Engineer: The target is the phage gp6-like head-tail connector protein from Bacillota.

Target sequence: MTDLVKVKKDFITLSSLSEEEAGKYESLIYMETEYINSLLKNDGDENKNTVVFLCAARAYYQYVLTNQSEGITSFKAGDVSYSIDTSSNLENAKAICNFAFEQCTSLIKDKGFAFEAV

Starting nanobody, numbered sequentially along the chain: QVQLQESGGGLVQPGGSLRLSCAASGLTSSIILMSWYRQAPGKERELVATTLSVYGPTQYADSVKGRFTISRDNAKNTVSLQMNSLKPEDTAVYYCNLLAAEGGRLRNYWGQGTQVTVSS

Structure prediction before any mutation:
């Protein structure tokens, strides 16, 4: 069973949220952790630091997408042109996911299913 | 305000060694990734090495693997690149990059660069 306390700690590090604010995202953290666990070759690997960090990085990426979506809603009544400069934060969050996934490639199932860090 | 200061560049003969260092000051945020990039004249900037600040994982470009070693000192907010068995192809401006978490966002910080020249 994955140590969700460690995953949440890494999520806090990535987000710089307070523990109270990060608590609002425990369901997101749990869902991403369950997804990654379903991809692991062997039981017990779910507690390796690289796997824990991957779970947190994916949860953080979803957190960033949620904030980006909320910003976009402010323009729903107008033209569909996006003026929000979110490329650096979203791209950086994706880069962390890709780095984290590359540390885990030997641990992930290779049944013709290609794992993509979002 | 965050400032990155690179040092350790210079002129060296093929087969020689250099150690680059990057010290960060003014940080109020958590460093996530520390990286070295390089850019040779007329070429695109390329990733050389990356390390995760909280654990130990590292990643290297294939062209430097086995010759270069990235290391970090969290107490001093310093990242270093030990460059051994240098080749003329390693000639470039080397840049320090920090990816830091600040108020729910990730931000890149770049140094000014330090020149490494490998020539016979």
């Amino acid at each position: 069973m994955t140590d969700l306390v460690k995953v949440k700690k890494d999520f806090i590090t990535l987000s710089s949220l307070s523990e109270e604010e990060a608590g609002k995202y425990e369901s997101l953290i749990y869902m991403e952790t369950e997804y990654i666990n379903s991809l692991l070759k062997n039981d017990g690997d779910e507690n390796k630091n690289t796997v824990v960090f991957l779970c947190a990085a994916r949860a953080y990426y979803q957190y960033v997408l949620t904030n980006q979506s909320e910003g976009i809603t402010s323009f729903k009544a107008g033209d569909v042109s996006y003026s929000i400069d979110t490329s650096s934060n979203l791209e950086n969050a994706k880069a962390i996911c890709n780095f984290a996934f590359e540390q885990c490639t030997s641990l992930i199932k290779d049944k013709g299913f290609a794992f993509e860090a979002v | 305000q965050v400032q990155l200061q690179e040092s350790g560049g210079g002129l060296v003969q093929p087969g020689g060694s250099l150690r680059l260092s990057c010290a960060a000051s003014g940080l109020t945020s958590s460093i996530i990734l520390m990286s070295w990039y390089r850019q040779a004249p007329g070429k695109e900037r390329e990733l050389v090495a990356t390390t995760l600040s909280v654990y130990g994982p590292t990643q290297y470009a294939d062209s430097v693997k086995g010759r270069f070693t990235i290391s970090r000192d969290n107490a001093k907010n310093t990242v270093s690149l030990q460059m051994n068995s240098l080749k003329p192809e390693d000639t470039a401006v080397y840049y320090c990059n920090l990816l830091a978490a600040e108020g729910g966002r990730l931000r890149n910080y770049w140094g000014q660069g330090t020149q490494v020249t490998v020539s016979s």

Analyst: All structures and effects here are computed predictions, and none has been confirmed by experiment.

Engineer: What does L106Q do in the binder's CDR3?

Analyst: It is expected to hurt. L106 lies against the target's Y60, N92, A93 and I96, while its backbone hydrogen-bonds to N89 and N92. Glutamine may suit that partly hydrophobic patch less well, but the mutant has no reliable pose to confirm this. The parent sequence stays.

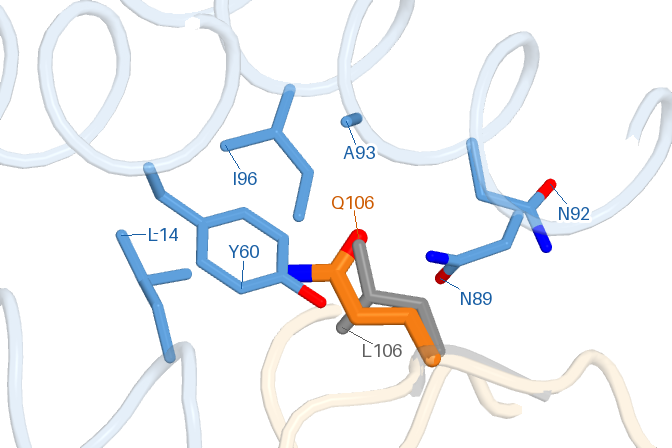
L106Q laid onto the earlier pose near target Y60, N92 and I96, with the old side chain gray, the new one orange and target residues blue. Here and below, any dashes link polar atoms that lie close in one sampled model; a bond that most other predictions lack is treated as absent in the text.

Engineer: And L33I/Y55R/R107Y?

Analyst: That is expected to hurt badly, so it is dropped. In CDR1, L33 touches target F99; in CDR3, R107 only grazes target N92. Y55 in CDR2 hydrogen-bonds to target D10 and rests against N49 and F53. Losing that ring could be costly, but with simultaneous changes and an uncertain pose, the cause is unresolved.

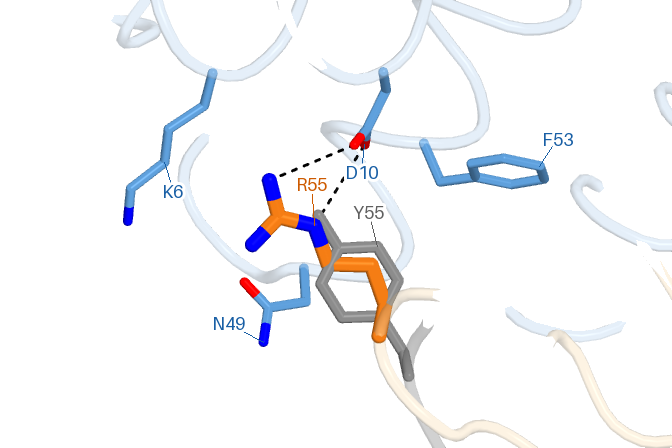
Y55R near target D10, N49 and F53.

Engineer: What about P57F in CDR2?

Analyst: It is expected to help a great deal and enters the parent sequence. Proline contacts the target's F99 and Q103; phenylalanine keeps those and reaches target N49 and T50. The larger ring probably covers helical surface that proline leaves open. The gain comes even though binder A101 and G104 lose contacts along target L14 to S16.

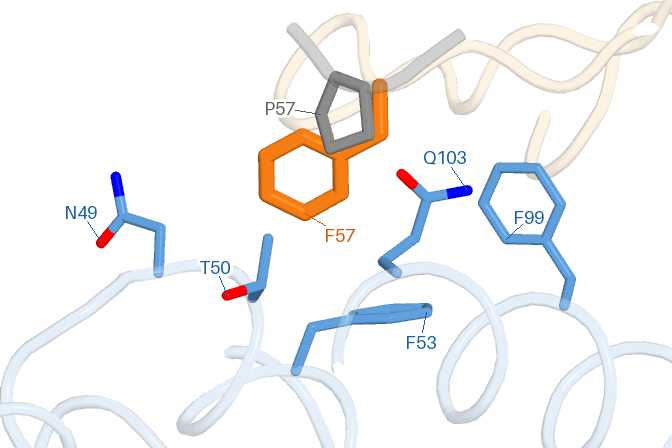
P57F with target N49, T50, F53, F99 and Q103.

Engineer: How does R107Y fare alone?

Analyst: It should make little difference and is not kept. Arginine has no lasting contact here, and tyrosine merely brushes target N92. Elsewhere, binder V54 gains target T13, and the G104 backbone bonds to target S15 and Y60, without a net benefit.

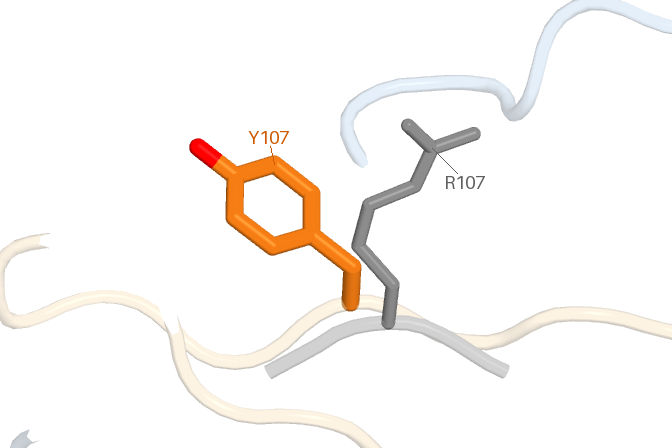
R107Y, with no target residue close enough to draw.

Engineer: What happens with S30T/V54W?

Analyst: The pair is expected to help, and both are carried forward. Position 30 in CDR1 goes from no steady contact to grazing target T13. In CDR2, valine hardly reaches target D10 and T13, whereas tryptophan packs against both and F53, and hydrogen-bonds to D10. Binder F57 also gains target F53, and R105 bonds to the target's D85 backbone. A broad ring with an NH donor plausibly suits this mixed surface, though its share is not isolated.

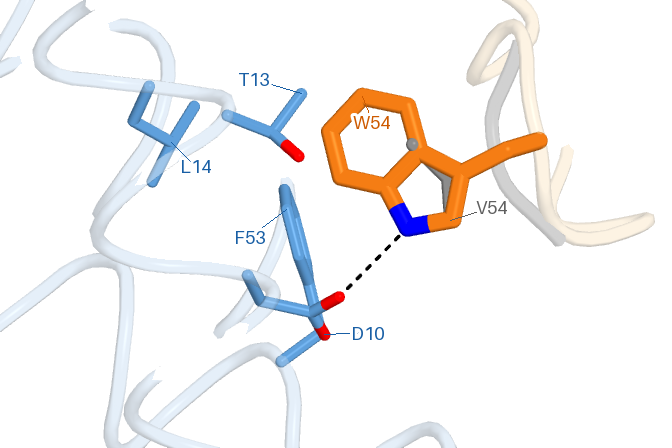
V54W beside target D10, T13, L14 and F53.

Engineer: And L33F/F57M/L106N?

Analyst: Little net change is expected, so the parent sequence stands. F33 adds target I96 to its F99 contact, and M57 touches the same residues as phenylalanine. N106 gives up target A93, I96 and the backbone bond to N92, but hydrogen-bonds to target Y60 and the L14 backbone. Binder W54 loses its packing against target D10. Gains and losses may cancel.

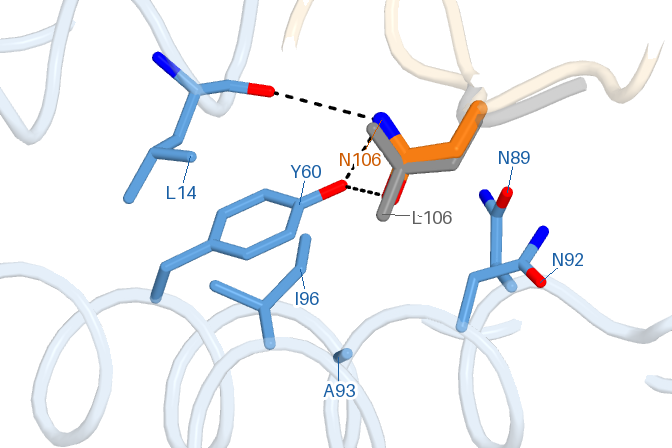
L106N among target L14, Y60, N92 and I96.

Engineer: How about F57M/L106Q?

Analyst: This mutant is expected to hurt and is set aside. M57 again preserves the contacts. Q106 bonds to the target's L14 backbone but leaves A93 and I96, and binder R105 loses its bond to target D85. Unlike the previous mutant, this one has neither a side-chain bond from 106 to target Y60 nor F33 covering target I96, which may leave the lost packing uncompensated.

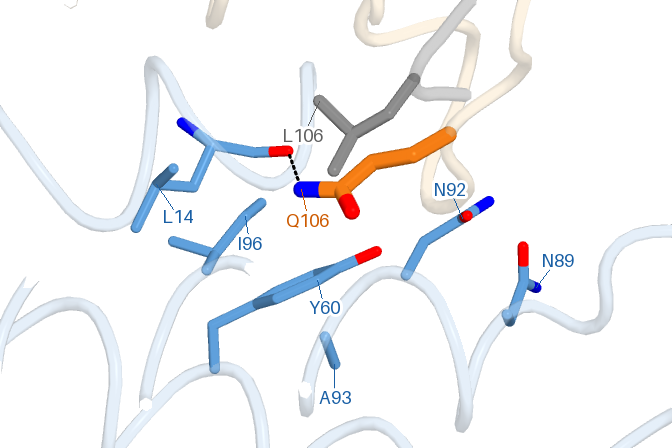
L106Q among target L14, Y60, A93 and I96.

Engineer: What do I32L/A101T do, in CDR1 and CDR3?

Analyst: They are expected to hurt, and neither is kept. I32 packs against target T13, L14 and I96, while leucine holds only L14, suggesting that branching shape matters. T101 turns alanine's faint contacts into hydrogen bonds with target S16 and the L14 backbone, but binder L106 loses its bond to target N92. The new polar contacts apparently cannot cover the losses.

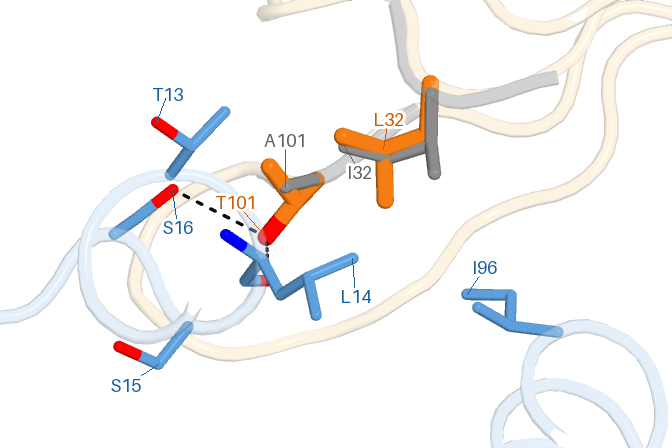
I32L/A101T near target T13, L14, S16 and I96.

Engineer: And F57W/A101Q/N108F?

Analyst: Expect that to hurt considerably; the parent sequence is unchanged. W57 reaches nothing new. Q101 packs against target S15 and S16 and bonds to Y60 and the L14 backbone. At the end of CDR3, F108 rests on target N92 but cannot make asparagine's hydrogen bond, and binder W54 loses its packing against target D10. Those losses may contribute, but the contacts do not clearly explain so large a drop.

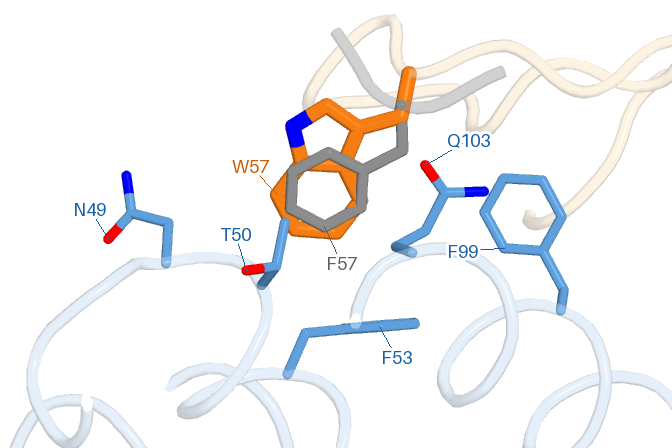
F57W with target N49, T50, F53, F99 and Q103.

Engineer: What does R107Y do in the present parent sequence?

Analyst: Again, essentially no effect is expected, and it is left out. Arginine's faint touch on target N92 disappears. The binder's G104 backbone gains a bond to target Y60 as the L106 backbone loses one to N92. Position 107 seems peripheral.

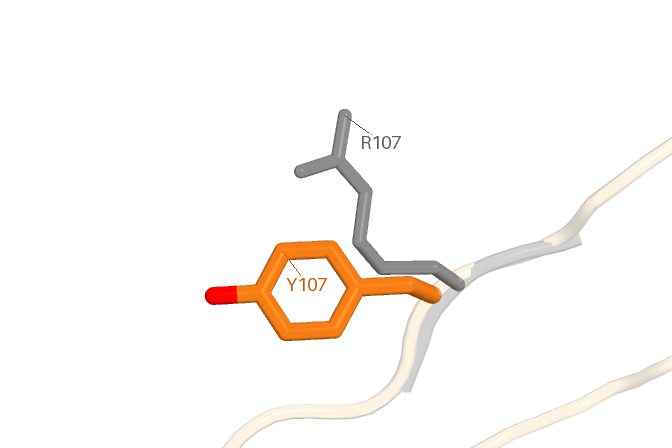
R107Y, with no target residue near enough to be shown.

Engineer: What about W54R/L106Q?

Analyst: The combination is expected to hurt severely and is discarded. R54 forms a salt bridge with target D10 but loses tryptophan's packing on D10, T13 and F53. Q106 again trades target A93 and I96 for a bond to the L14 backbone. Binder F57 also loses target F53, and T58 its bond to target Q103. Charge pairing seems a poor substitute for ring packing, though L106Q may share the blame.

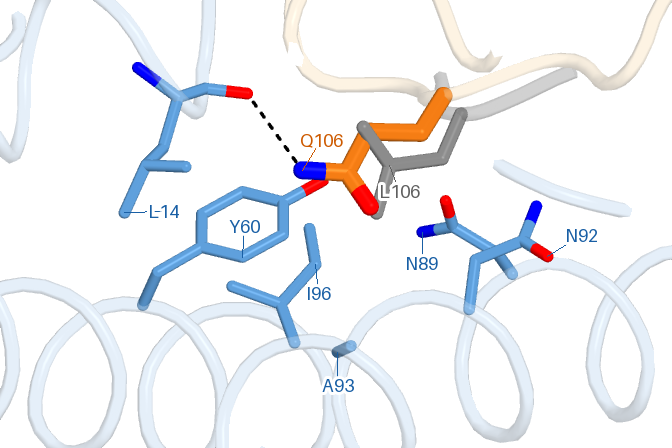
L106Q near target L14, Y60, N92 and I96.

Engineer: And F57Y/T58E in CDR2?

Analyst: They are expected to hurt a lot, so neither stays. Y57 bonds to the target's T50 backbone but no longer packs against F53. E58 loses the backbone bond to target Q103, and binder R105 and L106 lose target D85 and A93, respectively. The added hydroxyl or charge may displace the loop, but their effects cannot be separated.

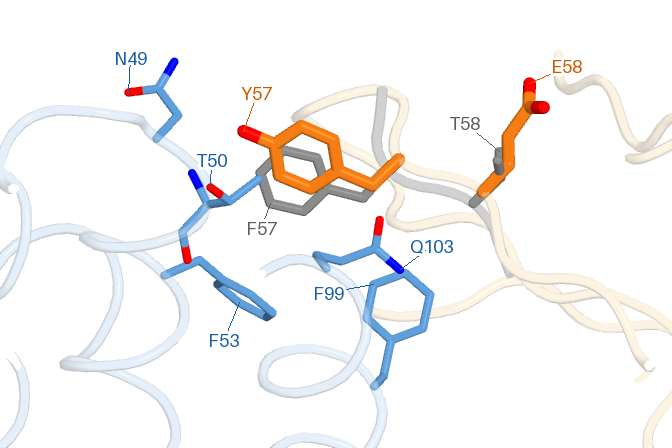
F57Y/T58E near target T50, F53, F99 and Q103.

Engineer: How does L52N/G104L come out?

Analyst: The expected effect is about neutral, and the parent sequence holds. In CDR2, N52 keeps target F99 but loses F53, while binder L33 gains target I96. In CDR3, glycine only skims target S15, S16 and N89, and leucine likewise skims S15, L17, Y63 and N89. Its extra bulk finds no firm seat.

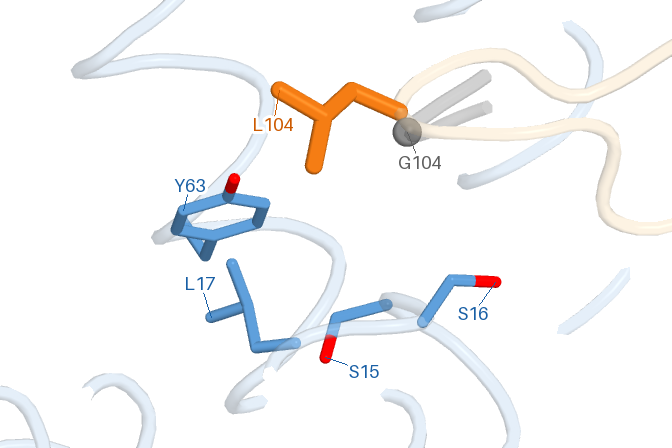
G104L near target S15, S16, L17 and Y63.

Engineer: What about G56D/G104A/R107Y?

Analyst: This is expected to help, and all three join the parent sequence. Neither D56 in CDR2 nor Y107 contacts the target steadily. A104, however, packs against target Y63, V64 and N67, with backbone bonds to Y63 and N89. Binder T30 and G103 gain bonds to target S16 and S15, respectively, and L33 gains target I96. Meanwhile, binder R105 loses target D85, and L106 loses target I96 and its bond to N92. Alanine may settle CDR3 into a new position. R107Y was neutral alone, but a contribution from G56D cannot be excluded.

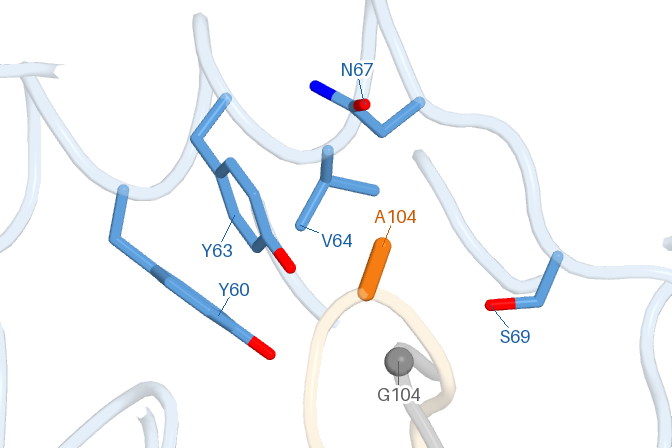
G104A near target Y60, Y63, V64 and N67, with the old binder laid onto the new pose.

Engineer: And T50S/L52W/Y55V, all in CDR2?

Analyst: They are expected to hurt greatly and are not adopted. W52 adds target I96 to F53 and F99, but S50 loses target F99, and V55 loses all of tyrosine's contacts with target D10, N49 and F53. Binder A101 gains target S15 and S16, yet T30 loses S16, and I32 and L33 lose target I96. The missing tyrosine is a likely cause, and tryptophan may also crowd CDR1.

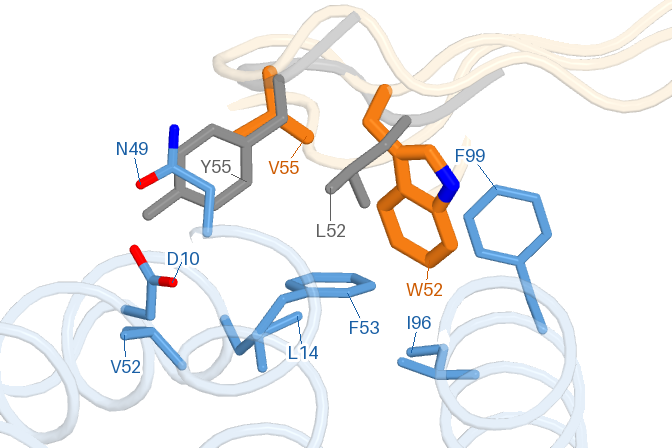
L52W/Y55V with target D10, N49, F53, I96 and F99.

Engineer: What does T58S do?

Analyst: No appreciable effect is expected, so threonine stays. Its backbone bond to target Q103 gives way to light contact with F99 and Q103. That bond alone therefore seems dispensable.

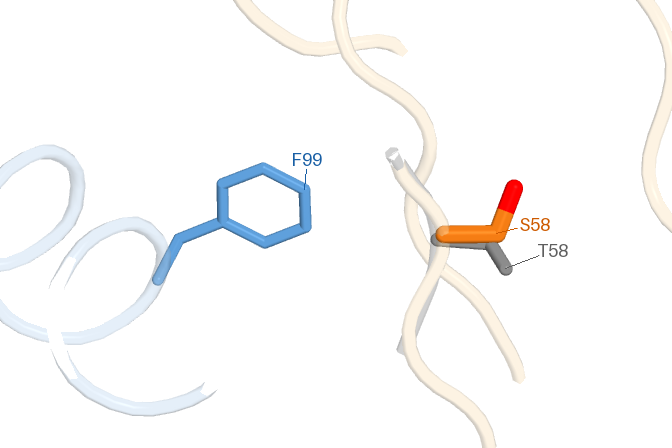
T58S beside target F99.

Engineer: Which design is best overall?

Analyst: The one carrying S30T/V54W/G56D/P57F/G104A/R107Y. It is predicted to bind much better than the start, with a confidently modelled interface.

Final sequence: QVQLQESGGGLVQPGGSLRLSCAASGLTSTIILMSWYRQAPGKERELVATTLSWYDFTQYADSVKGRFTISRDNAKNTVSLQMNSLKPEDTAVYYCNLLAAEGARLYNYWGQGTQVTVSS

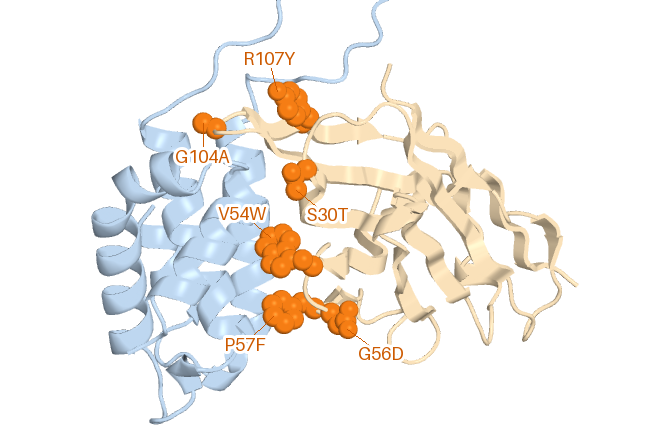
The final complex, with the target pale blue, the binder pale orange and side chains that differ from the start as orange spheres.

Engineer: So what does this target want from a binder?

Analyst: The predictions favor broad aromatic packing from CDR2. Binder W54 and Y55 cover target F53 while hydrogen-bonding to D10, and F57 spans target N49, T50, F53, F99 and Q103; P57F is the clearest single gain. Binder I32, L33, L52 and L99 supply hydrophobic side chains across target L14, F53, I96 and F99.

In CDR3, they favor a small alanine at 104 against target Y63 and V64, leucine at 106 against Y60 and A93, and asparagine at 108 bonding to N92. Position 107 tolerates arginine or tyrosine, and 58 threonine or serine.

They disfavor glutamine at 106 and, with less certainty because the changes come in groups, losing the rings at 54 or 55, enlarging F57, placing glutamate at 58 or replacing I32. Above all, avoid giving up established packing for a new hydrogen bond or salt bridge, a trade that at best breaks even in these predictions.